The target is a bacterial protein with a glycosyltransferase 2-like domain, and the sequence used here may be just one domain of it. Its binding site is a largely hydrophobic surface, formed by helices and a beta strand, with charged residues around the rim.

Target sequence: MSNVKISVVIPIYKVERYVAKTIESVQHQDFDSYEIILVDDGSPDNSGKICDQYAASDSRIKVIHKENGGVMSARFAGVDAAEGKYIAFLDGDDRMPPTALSNFYKAMKEKRS

The binder is a nanobody of 122 residues, which starts as: DVQLVESGGGSVQAGGSLRLSCAASGRTDSIESFAWFRQAPGKEREFVVAIDRRGGPPSYADSVKGRFTISVDNAKDTVYLQMNSLKPEDTAVYYCAALYAYEGTAFFYIYWGLGTQVTVSS

The predicted pose of the binder on its target:
């Protein structure tokens, strides 16, 4: 938590069929200094409940439930809650390749040398 | 490497108005959106408003809806915050933020300005 380098912000709206795989793609990253912020943007389906189920079993996951305001409002709600130096956005129906976080962080460290 | 410089802060009486500006310089082509945040003494930073520089409706915090208006001048890489009907609870340091996109990725860095003080007296 206090050593978070990357905050993965995932806006959630009408993605009950996909969101479990989306979350798992981040949980399976080969990088460990991250948090996941799931922003339920007033989803009318089971997306929000699924988010809560994943947060109950993984302390790296935070869930924000808010009234629907669109993707920009959901992204900034996640940014406001983020503790990481960098922000990664991932759509709630997409999957993150297994090395995405580690490759990005390595690239940023190399630029700083 | 983006620099953000806020201006327009000051002291006003409750009910008054102020207009904040935030001028972005450096590698501004990759900025996707601007936001205003504020921090009152002893409180956590809070979101005020955000706007995608290419269009679409701004997203306002409920506490400022109807009183604050954000706008962007893309030719000048400058974002503005018009603050009307100011209340003592609006007293804070106001920070401009820019969401910088790393091209070809889903990754972003958030740049912050140094802030400008807004003081609203009753």
């Amino acid at each position: 938590m206090s050593n978070v380098k990357i905050s993965v912000v995932i806006p959630i709206y009408k993605v009950e069929r996909y969101v479990a795989k989306t979350i798992e793609s981040v949980q399976h990253q080969d990088f460990d200094s991250y948090e996941i912020i799931l922003v339920d943007d007033g989803s009318p389906d089971n997306s929000g409940k699924i988010c809560d189920q994943y947060a109950a079993s993984d302390s790296r996951i935070k869930v924000i439930h808010k009234e629907n305001g669109g993707v920009m409002s959901a992204r900034f709600a996640g940014v406001d809650a983020a503790e990481g130096k960098y922000i990664a956005f991932l759509d709630g129906d997409d999957r993150m390749p297994p090395t995405a976080l580690s490759n990005f962080y390595k690239a940023m460290k190399e630029k700083r040398s | 490497d983006v620099q953000l410089v806020e201006s327009g802060g000051g002291s006003v009486q409750a009910g008054g108005s102020l207009r904040l500006s935030c001028a972005a310089s450096g590698r501004t082509d990759s900025i996707e959106s601007f936001a205003w945040f504020r921090q009152a003494p002893g409180k956590e930073r809070e979101f005020v408003v955000a706007i995608d520089r290419r269009g679409g409706p701004p997203s306002y915090a409920d506490s400022v809806k109807g009183r604050f208006t954000i706008s962007v001048d893309n030719a000048k890489d400058t974002v503005y915050l018009q603050m009307n009907s100011l209340k003592p609870e609006d007293t804070a340091v106001y920070y401009c933020a820019a969401l910088y996109a790393y091209e070809g990725t889903a990754f972003f860095y958030i740049y912050w300005g140094l802030g400008t003080q807004v003081t609203v007296s009753s």

Numbering runs sequentially along each chain and follows no antibody scheme. All structures and effects described here are a structural model's predictions, plausible but untested by experiment.

At the start, binder S33, A35, F47 and A50 gather around target F76. The nanobody's third binding loop, CDR3, pairs its backbone with the target strand at I87 and F89. Each step mutates the parent sequence, meaning the best design so far.

The first step combines D52->Y in CDR2 with Y102->L and E103->L in CDR3. D52 only grazes target M72, Y102 rests on target F104 and M108, and E103 has no lasting contact. The binder with these mutations is predicted to outbind the parent sequence by a wide margin, and all three are kept. Y52 now lies against target M72, L102 against target Y86 and F104, and L103 against target F104 and M108. Replacing acidic side chains with ones that can cover nonpolar surface probably helps, though no single mutation can take the credit.

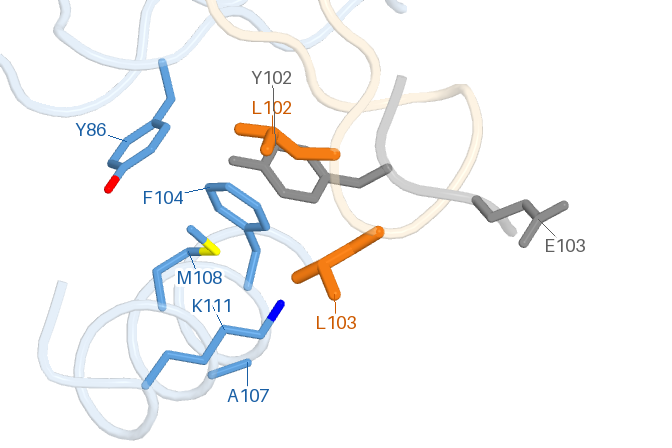
Y102->L and E103->L near target Y86, F104 and M108, with old side chains in gray, new ones in orange and target residues in blue. Each close-up shows one of several predicted models, with close polar atoms joined by dashes; a bond that most other predictions lack is treated as absent in the text.

Next comes S33->P in CDR1, where the serine now just brushes target M72 and F76. The mutation greatly weakens predicted binding. Proline does settle against target F76, and binder L102 picks up target M108, so the contacts don't explain the loss. Proline restricts the backbone and lacks an amide hydrogen, which may disturb the loop.

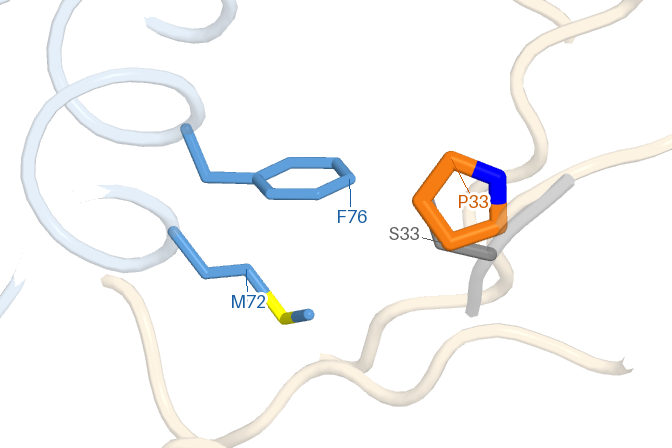
S33->P beside target M72 and F76.

S33->R gives the same lightly engaged serine a long, positively charged replacement. For modelled binding to the target, it is strongly detrimental. The arginine reaches target F76 but also comes close to target R75, and repulsion between the like charges is a plausible cost.

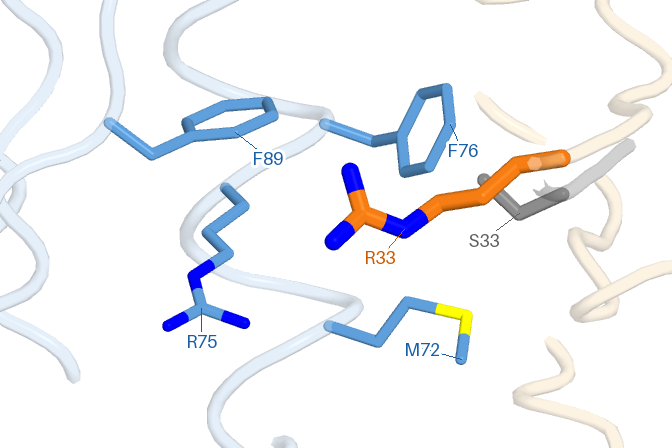
S33->R with target M72, R75, F76 and F89.

S33->R is then joined by F34->L and F107->V. S33 and F34 only skim target F76, whereas F107 nestles among target I6, A88, L101 and F104. With these applied, binding is expected to be sharply reduced. The model finds no reliable placement for the binder, so there are no new contacts to read. Valine may underfill the space around position 107, but the arginine was already damaging on its own.

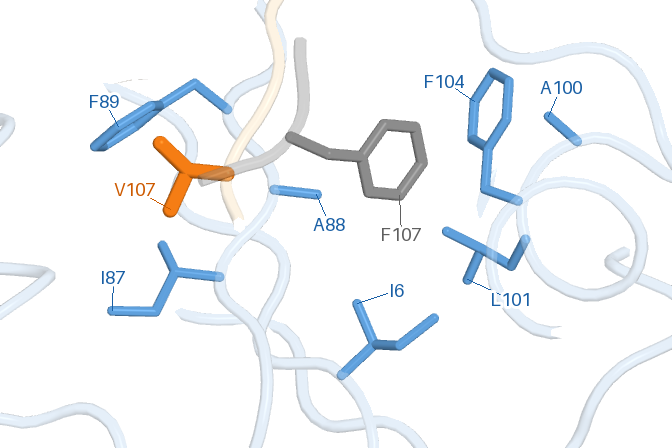
F107->V among target I6, A88, L101 and F104.

Y109->E changes a CDR3 tyrosine that leans on target K85. Against the parent sequence, this variant wins on predicted affinity and is carried forward. The glutamate lies along target Y86 and forms a salt bridge with target R112. This edge of the site is positively charged, which likely explains why an acid suits it.

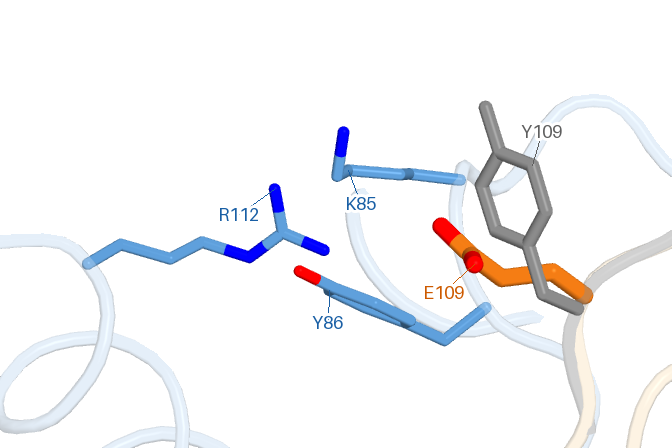
Y109->E with target K85, Y86 and R112.

The L99->F, L102->I and E109->I variant is built from that new parent, in which L99 touches target F76 and F89, L102 touches target Y86 and F104, and E109 pairs with target R112. It is computed to be much the weaker binder. F99 adds target V79, but I102 trades target Y86 for M108, which binder L103 lets go. I109 keeps target Y86 without the salt bridge. Losing the charge pair may matter, as may fitting differently shaped side chains where the leucines sat.

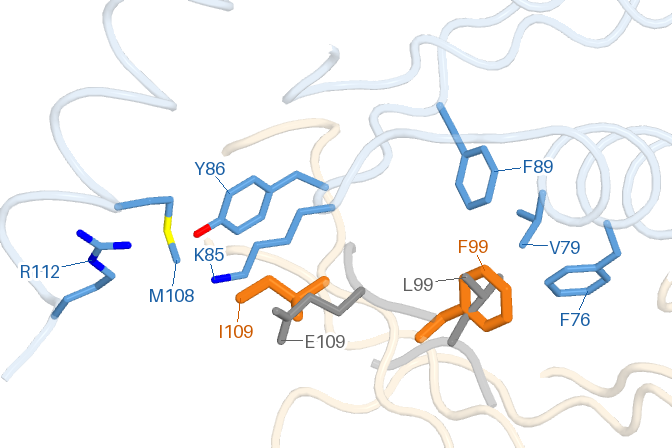
L99->F and E109->I with target F76, V79, Y86, F89 and R112.

Another CDR3 step makes A97->V, A106->T and I110->S. A97 has no stable contact, A106 sits loosely by target I87, A88 and F89, and I110 rests on target V79. The resulting binder is predicted to outbind the parent sequence and takes its place.

V97 reaches target F76, and T106 makes a backbone hydrogen bond with target F89. As S110 draws back from target V79, binder L99 takes up that contact. Binder E109 now forms a salt bridge with target K85, while F107 slips off target I6. Fuller packing around target F76 is one possible reason for the gain, but the mutations are not tested separately.

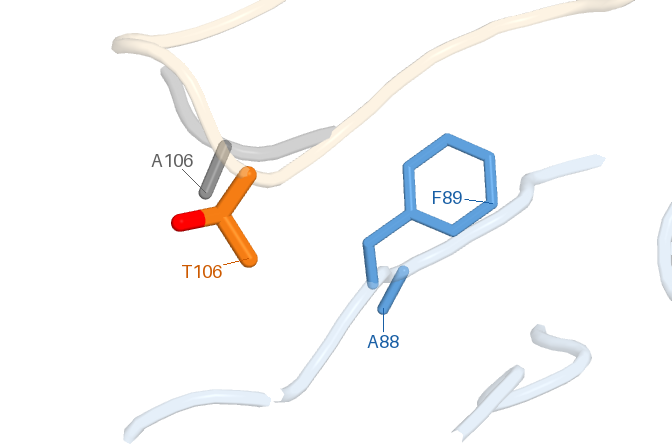
A106->T beside target A88 and F89.

F108->L alters a binder residue whose backbone hydrogen-bonds to target I87 and whose ring lies on target F89. The mutation weakens computed binding. Leucine keeps both interactions and adds side-chain contact with target I87. Nearby, binder T105 gains target F104 and F107 regains target I6, but L103 leaves target F104 and T106 loses its backbone bond. The phenylalanine may help hold the loop in register with the strand.

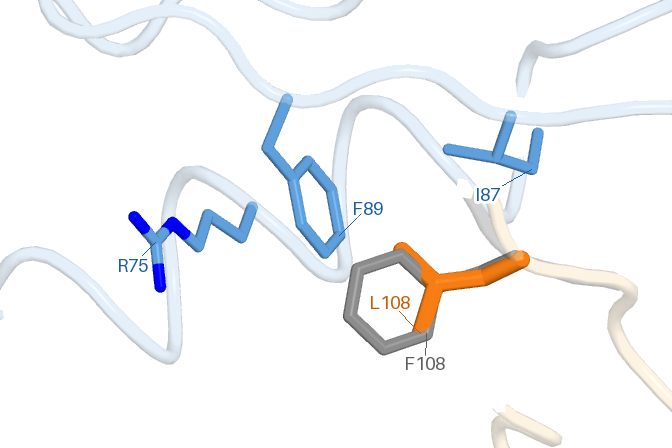
F108->L with target R75, I87 and F89.

S33->Y, S59->N and F108->N come together. S33 is at the fringe of target M72 and F76, S59 in CDR2 is at the fringe of target G69 and M72, and F108 covers target F89. For predicted binding, the combination is detrimental. Y33 presses on target M72 and F76, while N59 meets M72 and hydrogen-bonds to the backbone of target G69. However, N108 keeps only its backbone bond, Y52 loses target M72, and V97 loses target F76. The new contacts seem not to repay the lost hydrophobic packing.

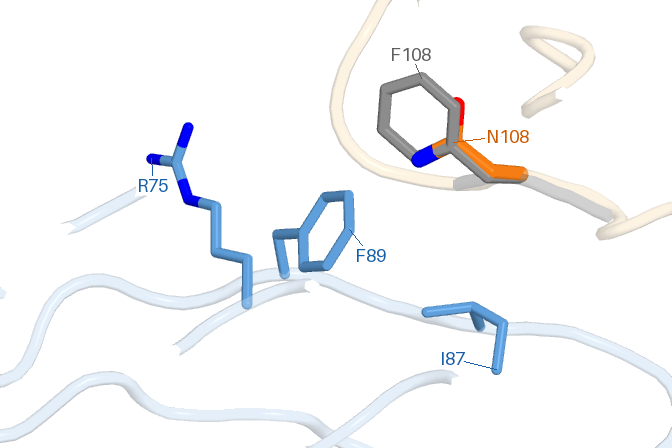
F108->N with target R75, I87 and F89.

T106->A and E109->Y restore starting residues, alongside F107->Y. In the parent, T106 bonds to the backbone of target F89, F107 sits among target A88, L101 and F104, and E109 pairs with target K85. With these applied, modelled binding is reduced. A106 retains the backbone bond, so that bond does not require threonine. Y107 loses target L101, and Y109 touches target K85 and Y86 with no salt bridge. A hydroxyl in a greasy pocket and the missing charge are both reasonable suspects.

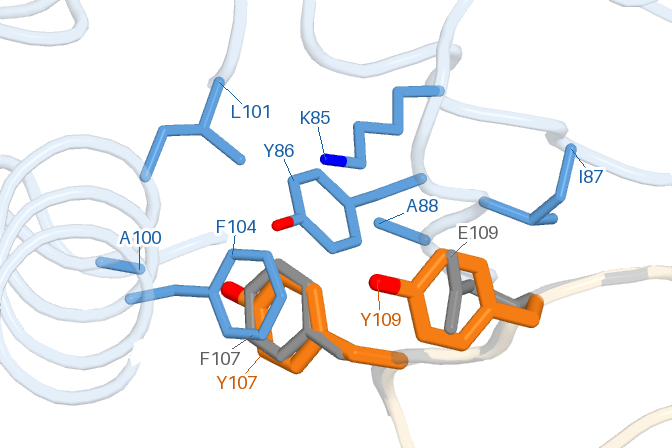
F107->Y and E109->Y with target K85, Y86, A88, L101 and F104.

In CDR2, the next mutations are A50->W, Y52->V and S59->Q. A50 fits against target M72 and F76, Y52 covers M72, and S59 lightly meets target G69 and M72. Against the parent sequence, the variant loses heavily on predicted affinity. W50 reaches the same residues that alanine did, V52 has no steady partner, and Q59 only grazes target M72. Tryptophan may crowd a snug spot, while valine appears too short to replace the tyrosine.

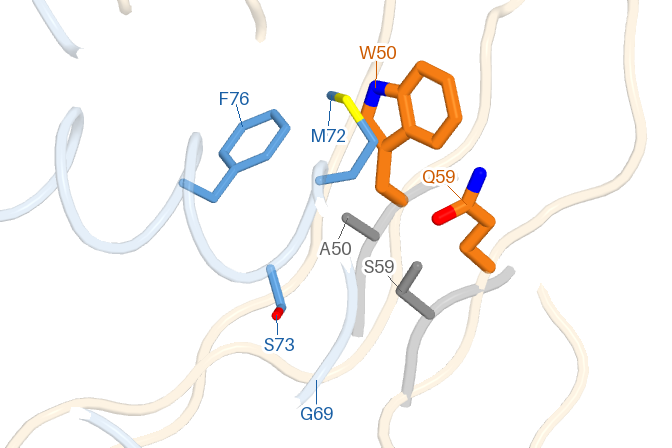
A50->W and S59->Q near target G69, M72, S73 and F76.

The S33->G, L99->K and S110->N variant comes from the same parent. There, L99 lies among target F76, V79 and F89, S33 skims target M72 and F76, and S110 skims target V79. The variant is predicted to be a far weaker binder, and it docks differently. G33 makes no lasting contact. K99 lies by target V79 and D80 and hydrogen-bonds to the backbone of target V79 and A82, while N110 bonds to target A82, G84 and K85. Such polar bonds compete with water, and probably cannot make up for leucine's lost contact with the aromatic rings.

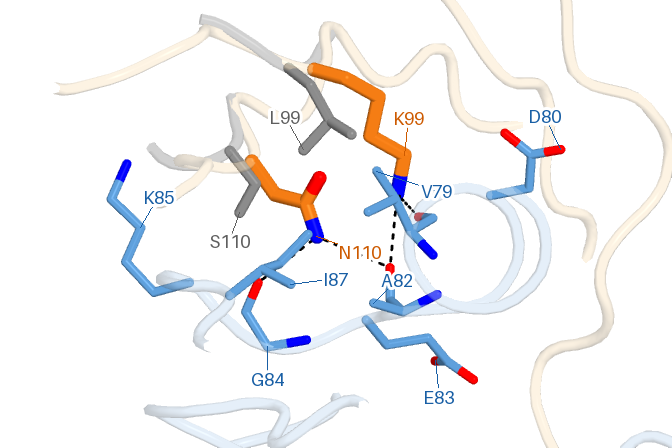
L99->K and S110->N near target V79, D80, A82, G84 and K85, with the old binder laid onto the new pose.

A50->T, L99->T and L103->R each put a polar residue in place of a nonpolar one. A50 contacts target M72 and F76, L99 spans target F76, V79 and F89, and L103 rests on target F104. In the prediction, this binder badly underperforms the parent sequence. T50 keeps alanine's partners, but T99 holds only target F76, and R103 merely brushes target K111, another positive residue. Binder T106 also loses its backbone bond. Thinner hydrophobic coverage is the likely cause.

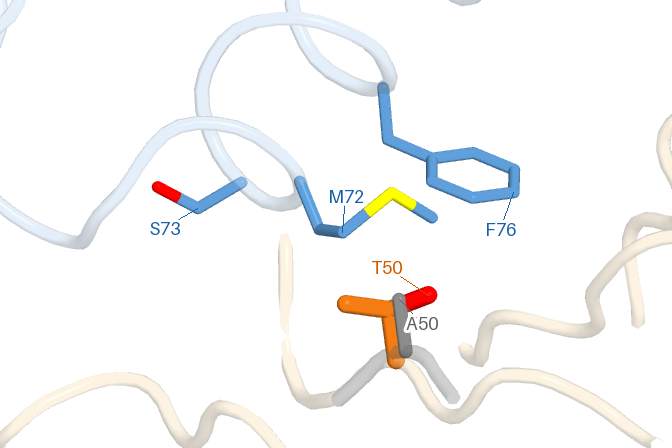
A50->T with target M72, S73 and F76.

S33->R appears again, with A35->E and I51->V. A35 sits against target F76, S33 is in glancing contact with target M72 and F76, and I51 hardly reaches M72. The mutations severely weaken predicted binding, and no dependable pose emerges. Besides the arginine's known cost in the model, a glutamate facing target F76 could bury a charge against a nonpolar ring.

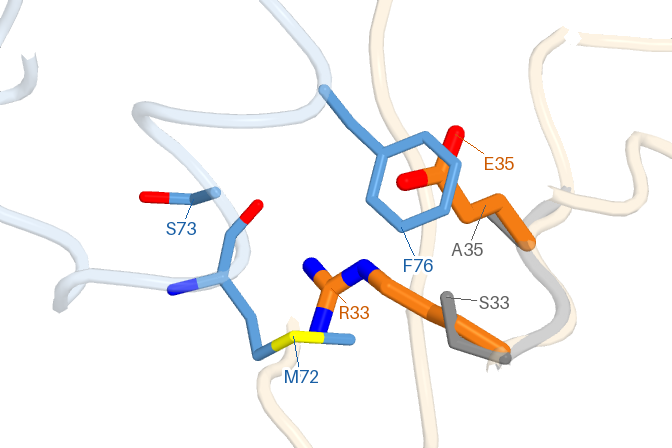
S33->R and A35->E near target M72, S73 and F76, with the variant laid onto the parent's pose.

S33->W, Y52->I and L99->W replace the serine near target M72 and F76, the tyrosine on M72, and the leucine among target F76, V79 and F89. For computed binding, the set is highly detrimental. The binder's position is too uncertain for contacts to explain why, though two tryptophans may be more than the space around target F76 can hold.

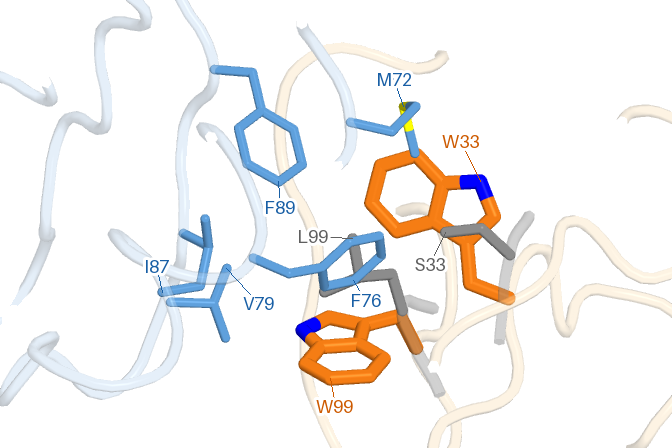
L99->W and S33->W with target M72, F76, V79 and F89.

E32->W, L99->F and F108->W enlarge three side chains. E32 in CDR1 scarcely meets target R75, L99 spans target F76, V79 and F89, and F108 engages target I87 and F89. With these applied, binding is expected to be greatly reduced. W32 finds no steady partner, and F99 loses target F89. W108 keeps its contacts and adds target F76, but binder A35, F47 and A50 lose target F76, S73 and M72, respectively. The larger rings may be levering the nanobody's body away from the helix.

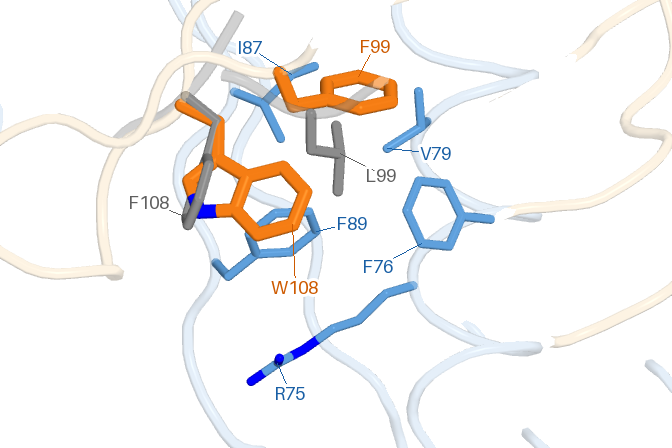
F108->W and L99->F with target F76, V79, I87 and F89.

The best design overall is the one from the seventh step, predicted to bind far better than the start and with a confidently modelled interface. It carries D52->Y, A97->V, Y102->L, E103->L, A106->T, Y109->E and I110->S.

Final sequence: DVQLVESGGGSVQAGGSLRLSCAASGRTDSIESFAWFRQAPGKEREFVVAIYRRGGPPSYADSVKGRFTISVDNAKDTVYLQMNSLKPEDTAVYYCVALYALLGTTFFESYWGLGTQVTVSS

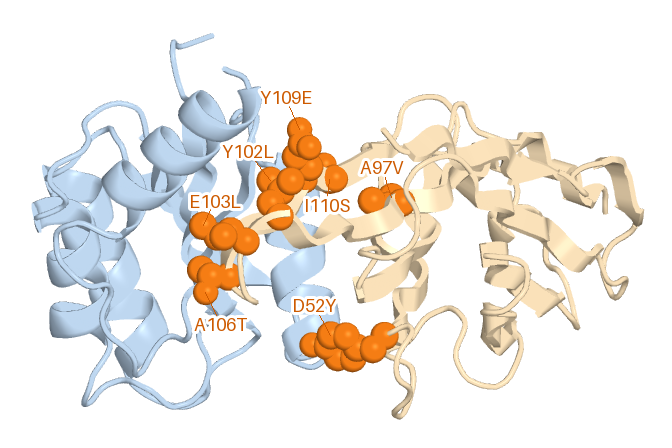
The whole final complex, with the target in pale blue, the binder in pale orange and side chains that differ from the start as orange spheres.

For this target, the predictions favor a close hydrophobic fit around target F76, built from small binder residues at 35 and 50, valine at 97, leucine at 99 and the framework's F37 and F47. They also favor tyrosine at 52 over target M72, and leucines at 102 and 103 over target F104, though these preferences all come from grouped mutations. Along the target strand, binder 106 and 108 supply backbone hydrogen bonds, and phenylalanine fares best of the residues tried at both 107 and 108. Charge is favored at the rim, where binder E109 meets target K85 and framework R45 meets target D80.

The predictions argue against proline or arginine at binder position 33, where no variant improves on the serine. They also disfavor designs that put polar residues into the hydrophobic center, give up the acid at 109, or crowd target F76 with larger rings.